# Reading a nanobody interface on an integron cassette protein

## The target and its site

The target is an integron gene cassette protein from bacteria. Integrons are genetic elements that capture and express mobile genes, and cassettes are the units they carry.

Target sequence: MTRPISSIEATVLENAVRIGAVGNLSPETVASIRQLSVTATCKCGCATVWFGPKGDAAKGSIAAEACGTWNGVTIDIIVWCTDGQIVGLEVVGAGKVGLPDPTSVRSMEQWFQAP

The site combines several surfaces. Strands contribute Ile62, Glu65, Val73 to Asp76, Ile78 and Val92. Ile19 and Gly20 sit in a helix, next to the loop residues Ala21 and Val22. Other loops add Gly93, Ala94 and a stretch from Ser107 to Gln113 that includes Met108, Glu109, Trp111 and Phe112. A binder therefore meets greasy and aromatic patches interrupted by acidic side chains.

The binder is a nanobody, a single antibody domain that makes contact mainly through three loops, CDR1 to CDR3. Residues are numbered sequentially along each chain.

Starting binder sequence: QVQLVESGGGLVQAGGSLRLSCAASGRTDDSRIDGWFRQAPGKEREIVGAINWRSGRTYYADSVRGRVTISRDYAQNTVYLQMNSLKPEDTAVYYCAAQDLYPGGGGPPGVPPLYWGQGTQVTVSS

The predicted pose of the binder on its target:
Amino acid sequence: MTRPISSIEATVLENAVRIGAVGNLSPETVASIRQLSVTATCKCGCATVWFGPKGDAAKGSIAAEACGTWNGVTIDIIVWCTDGQIVGLEVVGAGKVGLPDPTSVRSMEQWFQAP
Amino acid sequence: QVQLVESGGGLVQAGGSLRLSCAASGRTDDSRIDGWFRQAPGKEREIVGAINWRSGRTYYADSVRGRVTISRDYAQNTVYLQMNSLKPEDTAVYYCAAQDLYPGGGGPPGVPPLYWGQGTQVTVSS
């Protein structure tokens, strides 16, 4: 079943796009982040979420990448897009990683610098 | 256990170029963040740049932006630091570092281990 993107998920996603843009997302796509629907979650129980009908099969390319802090550990935040649409918010770390503190989202060069 | 080995350091004239390598062993995981650091005598260690291994995206400190390039080679499990237009102030010991990541929660819980190489000396003469 689908659900709306949560406020915290949307804020993490917005901050990652603002700080770590790699590709060219249109301003309309960025403005529509809060209207995304979660259509799939990670089976491992981490905070990764997918938008659109194909779940993680729709990855395409990376639109943005940043890092953030979850439970005192730095994690990778990857925004996936396909055909100019945001299709995923992926979190990568060690163990079952939760959603990072939205205020901790920062540039990847700050990965090795403690918060 | 992951081991990182830097190579390619040496003596070079100002204005020259040098490529450093960081070979990783003990892992084949594509999910890691690699960094290059340097430490000049009497100074604190500072970041030069970083690369996300999986994405290939690179990030550079302002002090070296435009003069360095970080790249990777999947087949050799190696990260490179290409340095151009070298200056005497670039003289330092250069270190690589890596921190493992595990998509889908595949790794051990807790703080991912941080690995450091032994360092390689770069000396830029005027």

In the starting model, CDR2 reaches Glu65 and the Gly20 region, while CDR3 lies along Val92 to Gly95 and touches Trp111 and Phe112. Everything described here, structures and outcomes alike, is computed, not measured in a laboratory. Each design changes the best design so far and is compared with it.

## The CDR3 tip and the CDR2 arginine

Q: Tyr102 is a binder residue in CDR3, beside the target's Gly93 and Ala94. What does Tyr102Phe do, keeping the ring but removing the hydroxyl?

A: The substitution ranks lower, so the best design so far keeps Tyr102. Before the change, Tyr102 pairs with Gly93 backbone to backbone and rests against Ala94. The model cannot place Phe102 with confidence. The earlier contacts show no role for the hydroxyl, so they do not explain the drop.

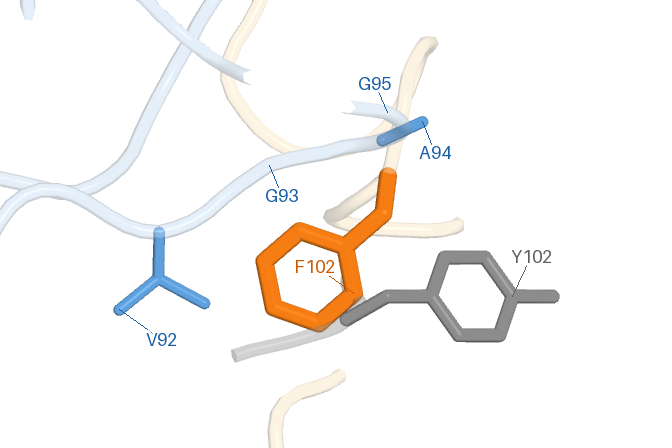
Close-up of Tyr102Phe laid onto the earlier design's pose, with the old side chain in gray, the new one in orange, and the target's Val92, Gly93, Ala94 and Gly95 in blue. These views use one predicted model apiece and draw its polar contacts as dashes; the text follows the consensus of the predictions, so the two can differ.

Q: Arg57 of the binder, in CDR2, reaches the end of a target helix. What if its charge is reversed, as Arg57Glu?

A: This design is less likely to bind, by the model, and Arg57 stays. The arginine side chain hydrogen-bonds to the backbone of the target's Gly20 and Ala21 and lies against Gly20 and Val22. No reliable placement emerges for Glu57. A likely reason is that glutamate is shorter and carries the opposite charge, so it cannot stand in for arginine here.

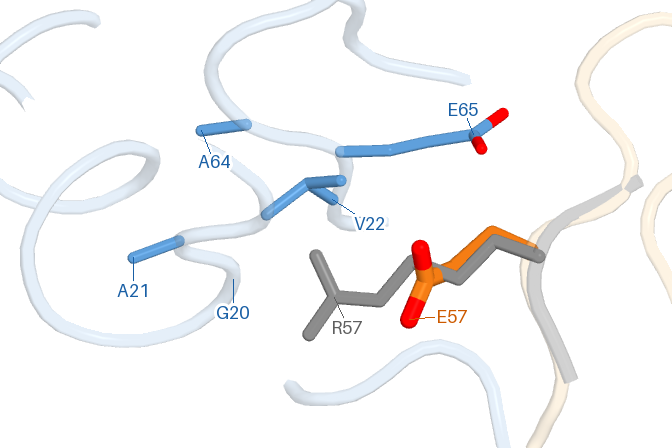
Close-up of Arg57Glu laid onto the earlier design's pose, with the target's Gly20, Ala21, Val22, Ala64 and Glu65.

Q: Leu101, in the binder's CDR3, touches the target's Val92, Gly93 and Trp111. How does Leu101Pro fare?

A: Predicted affinity falls, and leucine is retained in the best design so far. Leu101 offers a greasy side chain to Val92 and Trp111, whereas the position of Pro101 is too uncertain to read new contacts from. Proline is hydrophobic too, but smaller, so it probably fills this spot less well.

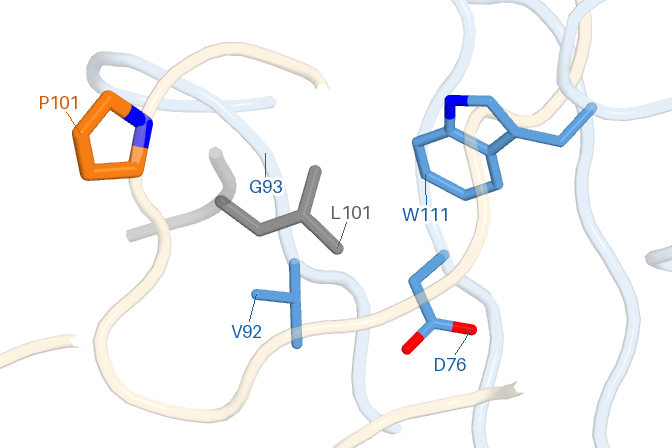
Close-up of Leu101Pro laid onto the earlier design's pose, with the target's Asp76, Val92, Gly93 and Trp111.

Q: Further along the binder's CDR3, Pro108 sits near the target's Gly95. What follows from Pro108Ile?

A: The substitution is predicted to diminish binding, and Pro108 remains. In the earlier model this residue meets Gly95 through a backbone-to-backbone hydrogen bond, with no side-chain contact listed. Ile108 has no dependable pose. The contacts alone do not say why isoleucine fares worse.

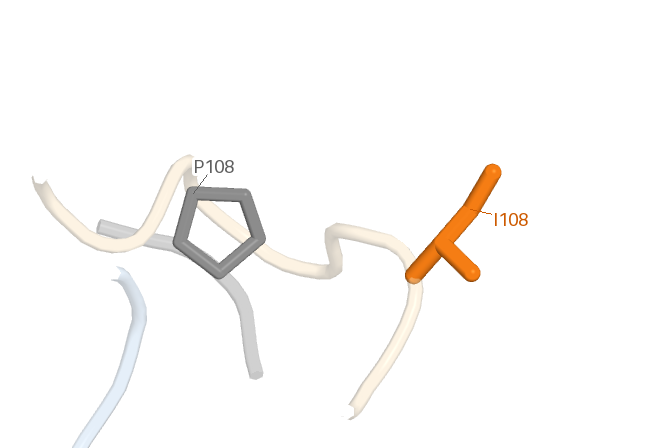
Close-up of Pro108Ile laid onto the earlier design's pose, where no target residue is close enough to be drawn.

## CDR2 position 52 and the base of CDR3

Q: Asn52, in the binder's CDR2, hydrogen-bonds to the target's Glu65 and Asp76. What does the shorter polar side chain of Asn52Ser do?

A: It ranks higher, and Ser52 is carried forward. The hydrogen bond to Glu65 survives, while the one to Asp76 disappears. The whole pose also shifts: the binder's Phe37 gains Gln113 and Ala114, and Ala50 gains Phe112, while Ile33 loses Trp111 and Arg54 loses its salt bridge with Glu90. Serine's smaller size may permit this rearrangement, but the contacts do not show which change matters most.

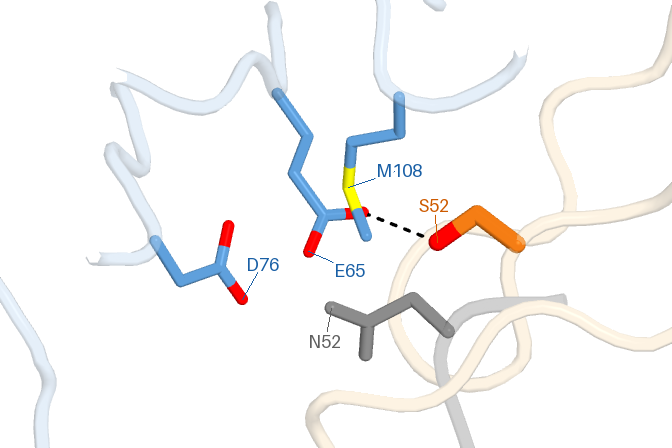
Close-up of Asn52Ser, with the target's Glu65, Asp76 and Met108.

Q: In the shifted pose, the binder's Leu101 touches the target's Asp76, Met108 and Trp111. What happens with Leu101Ile, a swap between two greasy side chains of equal size?

A: Predicted affinity rises, so Ile101 joins Ser52 in the best design so far. Ile101 keeps Asp76 and Trp111 and trades Met108 for Ile75. Elsewhere, the binder's Ser31 gains Asp76 and Ile33 regains Trp111, while Phe37 gives up Gln113 and Ala114. The side chain's different shape may suit the spot better, though this mixed exchange does not prove it.

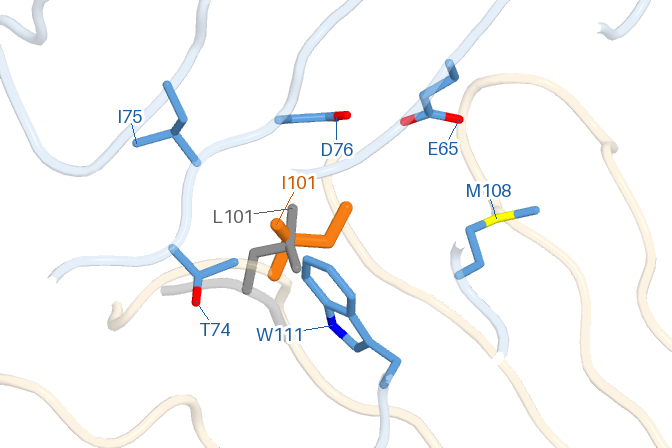
Close-up of Leu101Ile, with the target's Glu65, Thr74, Ile75, Asp76, Met108 and Trp111.

Q: Gln99, at the base of the binder's CDR3, lies against the target's Trp111 and Phe112. Would an aromatic residue, Gln99Tyr, work beside those two rings?

A: The model expects a large loss, and Gln99 stays. Besides touching both aromatic residues, the glutamine side chain hydrogen-bonds to the backbone of Phe112 and Gln113. Tyr99 cannot be positioned with confidence. Its greater bulk is a plausible obstacle, even though aromatic neighbors might seem inviting.

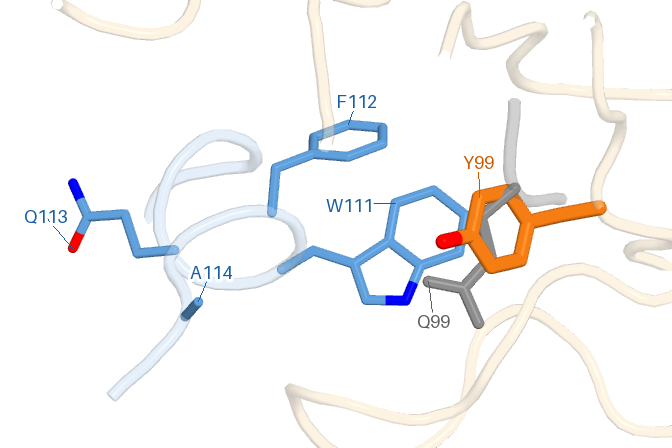
Close-up of Gln99Tyr laid on the target site, with the target's Trp111, Phe112, Gln113 and Ala114.

Q: Position 52 of the binder now holds a serine, between the target's Glu65 and Met108. What does Ser52Thr change, adding one methyl group?

A: The substitution is predicted to be advantageous, and Thr52 replaces Ser52 in the best design so far. Threonine keeps the contact with Met108 but gives up the hydrogen bond to Glu65. Meanwhile, the binder's Arg54 moves against Glu65 and forms a salt bridge with it. That pairing of opposite charges may compensate for the lost hydrogen bond.

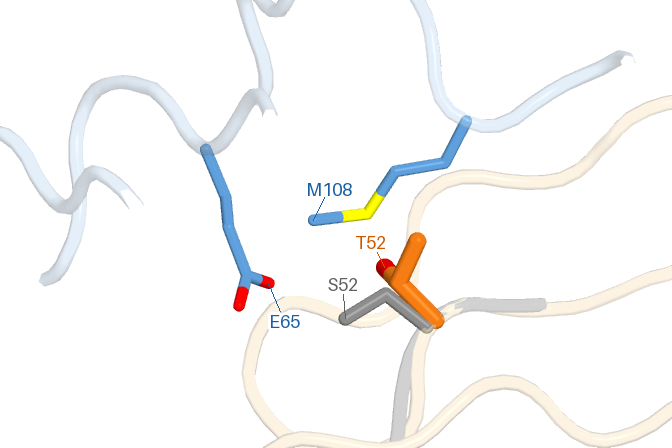
Close-up of Ser52Thr, with the target's Glu65 and Met108.

## The Val92 to Ala94 edge and the helix end

Q: Ile101 of the binder's CDR3 sits among the target's Ile75, Asp76, Met108 and Trp111. Can a larger, aromatic side chain take over, as in Ile101Phe?

A: This design ranks far lower, leaving Ile101 in place. Phe101 keeps Trp111 but otherwise moves to Val92, Gly93 and Ala94, and the pose shifts with it. Gln99 gains a hydrogen bond to Trp111, yet Arg54 loses Ile62 and its salt bridge with Glu65. Phenylalanine is probably too large to settle where isoleucine does.

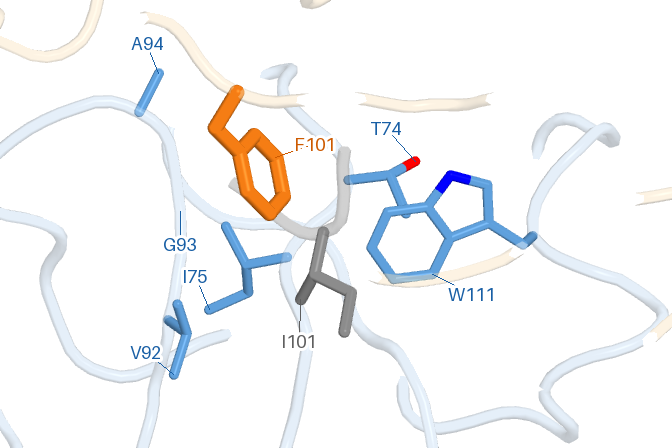
Close-up of Ile101Phe with the old binder laid onto the new pose, showing the target's Thr74, Ile75, Val92, Gly93, Ala94 and Trp111.

Q: Arg57, in the binder's CDR2, now hydrogen-bonds to the backbone of the target's Ile19 and Ala21. Is a short, uncharged polar residue enough, as in Arg57Thr?

A: By the model, binding becomes much less likely, and Arg57 is kept. Thr57 makes only faint contact with Val22 and Glu65, and the hydrogen bonds at the helix end are gone. The pose shifts as well: Thr52 gains a hydrogen bond to Glu65, but Ser31 loses Asp76 and Arg54 loses Ile62. Threonine is likely too short to do arginine's work.

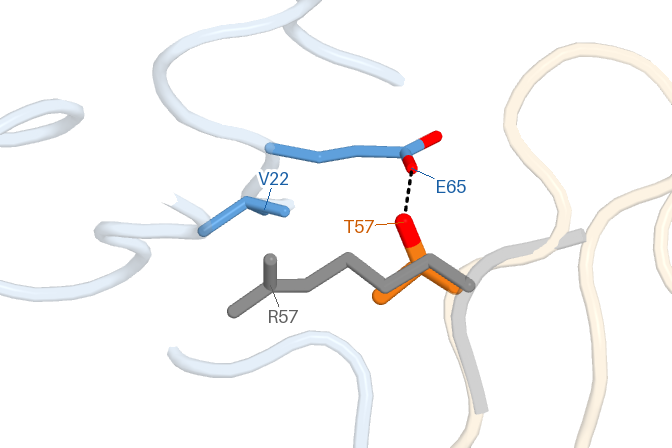
Close-up of Arg57Thr with the old binder laid onto the new pose, showing the target's Val22 and Glu65.

Q: The binder's Tyr102 now lies along the target's Val92, Gly93 and Ala94. What if the ring goes entirely, with Tyr102Ser?

A: Predicted affinity falls sharply, so tyrosine remains. Its broad contact with all three target residues has no clear replacement, because the model gives no trustworthy position for Ser102. Serine is much smaller and lacks a ring, which probably leaves this edge poorly covered. Since Tyr102Phe also ranks lower, a ring alone does not appear to be sufficient.

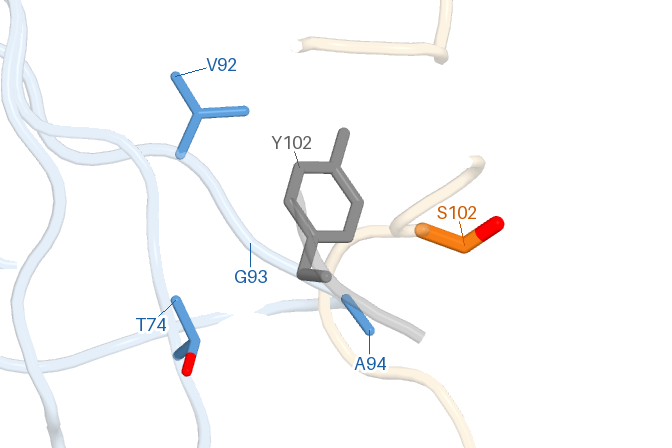
Close-up of Tyr102Ser laid onto the earlier design's pose, with the target's Thr74, Val92, Gly93 and Ala94.

## Around Phe112 and Glu65

Q: Asp100, in the binder's CDR3, meets the target's Trp111 through its backbone. Does its side chain matter, as tested by Asp100Gly?

A: The substitution is predicted to be severely damaging, and Asp100 stays. The recorded hydrogen bond to Trp111 comes from the binder's backbone, which glycine also has, yet Gly100 cannot be placed reliably. The aspartate side chain has no listed target contact, so the contacts leave the size of this loss unexplained.

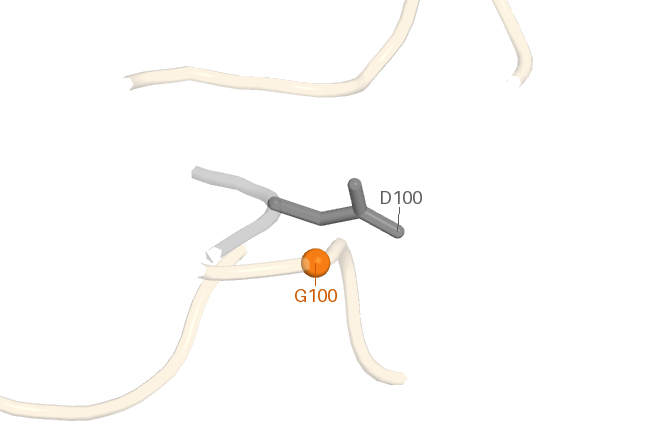
Close-up of Asp100Gly, where no target residue is close enough to be drawn.

Q: Ala50, at the start of the binder's CDR2, touches the target's Phe112. What does a small polar group do there, in Ala50Ser?

A: It is predicted to be tolerated, ranking about level, and the best design so far keeps Ala50. Ser50 loses Phe112 but hydrogen-bonds to the backbone of Glu109. The binder's Arg57 also gains a salt bridge with Glu109, while Ser55 loses Ile62. These gains and losses may roughly cancel.

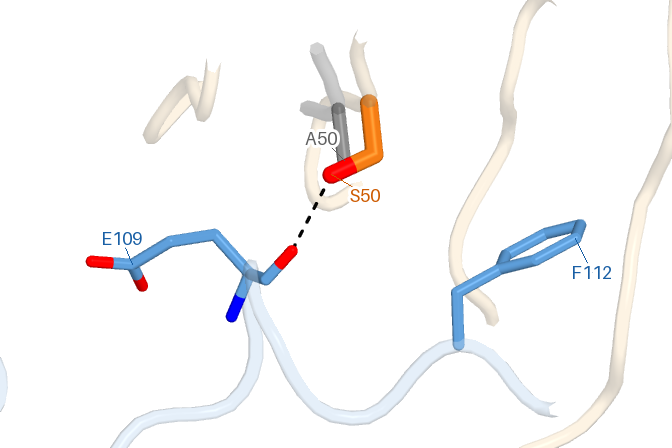
Close-up of Ala50Ser, with the target's Glu109 and Phe112.

Q: Ala97, at the beginning of the binder's CDR3, also lies against Phe112 of the target. What is the effect of a long, charged side chain, Ala97Lys?

A: The model predicts a steep drop, and alanine is retained. The small contact with Phe112 is replaced by a lysine whose position stays uncertain. A likely reason is that a long, positively charged side chain suits this tight, greasy spot poorly.

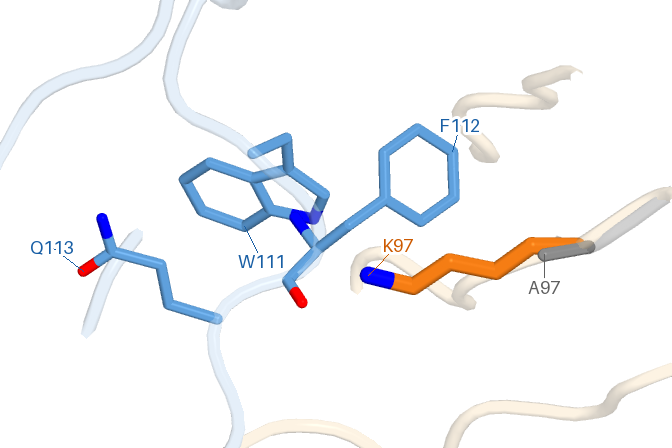
Close-up of Ala97Lys laid onto the earlier design's pose, with the target's Trp111, Phe112 and Gln113.

Q: Ser55 of the binder's CDR2 nestles among the target's Val22, Ile62 and Glu65. What comes of Ser55Glu?

A: This design ranks far lower, so Ser55 stays. Serine hydrogen-bonds to Glu65 through both its backbone and its side chain, while the model finds no secure arrangement for Glu55. The new residue brings a negative charge toward the target's own glutamate, and repulsion between them is a probable cause.

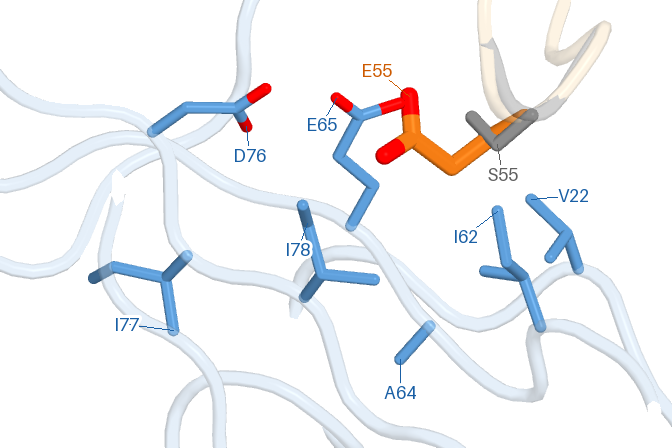
Close-up of Ser55Glu laid onto the earlier design's pose, with the target's Val22, Ile62, Ala64, Glu65, Asp76, Ile77 and Ile78.

Q: Leu114, near the end of the binder's CDR3, rests on the target's Phe112. Can a smaller hydrophobic residue serve, as in Leu114Pro?

A: Binding is predicted to weaken, and Leu114 is kept. Pro114 has no lasting contact with the target, although the binder's Pro109 picks up Trp111. The smaller side chain probably cannot cover Phe112 as leucine does.

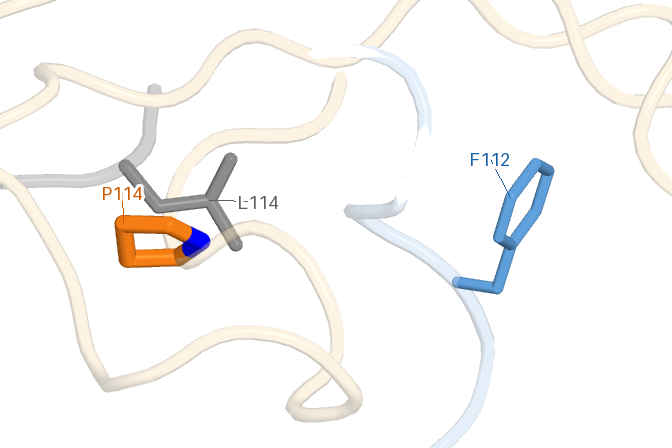
Close-up of Leu114Pro, with the target's Phe112.

Q: Gln99Tyr was tried earlier, when position 52 was serine. How does the same substitution behave now that Thr52 is in place?

A: It again ranks lower, and Gln99 remains. This time Tyr99 has a readable pose: it stays against the target's Trp111 but loses Phe112. Here Gln99 has no side-chain hydrogen bond to lose, so the poorer fit of a bulkier residue remains a reasonable inference.

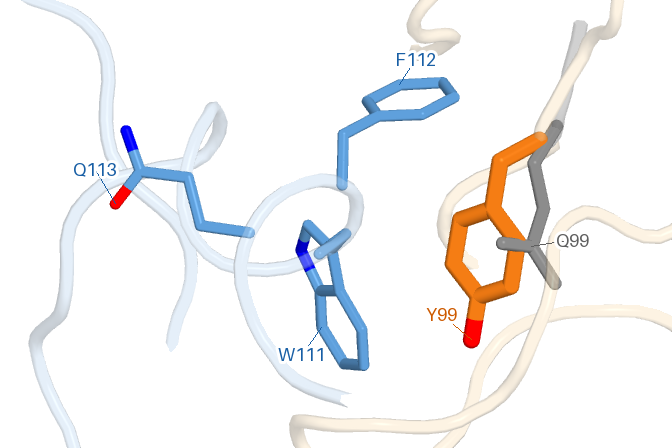
Close-up of Gln99Tyr, with the target's Trp111, Phe112 and Gln113.

## The complete interface

The overall best design carries Asn52Thr + Leu101Ile relative to the start, with position 52 having passed through serine. It ranks far higher than the starting design, though the model is only moderately confident in its interface.

Final binder sequence: QVQLVESGGGLVQAGGSLRLSCAASGRTDDSRIDGWFRQAPGKEREIVGAITWRSGRTYYADSVRGRVTISRDYAQNTVYLQMNSLKPEDTAVYYCAAQDIYPGGGGPPGVPPLYWGQGTQVTVSS

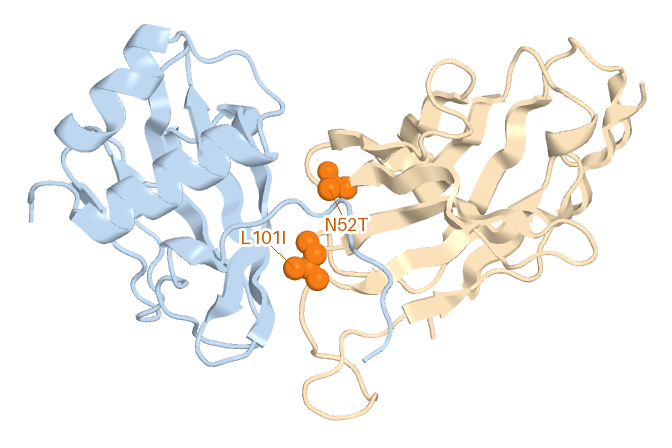
The whole final complex, with the target in pale blue, the binder in pale orange, and the side chains that differ from the start as orange spheres.

## What this target wants from a binder

At the helix end, the predictions favor a long, positively charged side chain. Arg57 reaches the backbone around Ile19 to Ala21, and neither glutamate nor threonine replaces it.

Near Glu65, they favor small polar residues and a nearby positive charge. Ser55 fits, while glutamate there is predicted to be damaging. At position 52, serine ranks above asparagine and threonine above serine, but neighboring contacts move each time, so the cause is less certain than the ranking. In the final model, Arg54 forms salt bridges with both Glu65 and Asp76.

Between Ile75 and Trp111, position 101 wants a mid-sized greasy side chain. Isoleucine ranks above leucine, whereas proline and phenylalanine each lower the ranking of the design they enter. Along Val92 to Ala94, Tyr102 is favored over both phenylalanine and serine, even though the contacts do not explain the need for its hydroxyl.

Around Phe112, the binder does best with snug, mostly uncharged residues: alanine at 97, leucine at 114, glutamine at 99, and either alanine or serine at 50. Lysine at 97 and tyrosine at 99 are best avoided. Asp100 and Pro108 are also worth keeping, though the one replacement tried at each does not reveal why.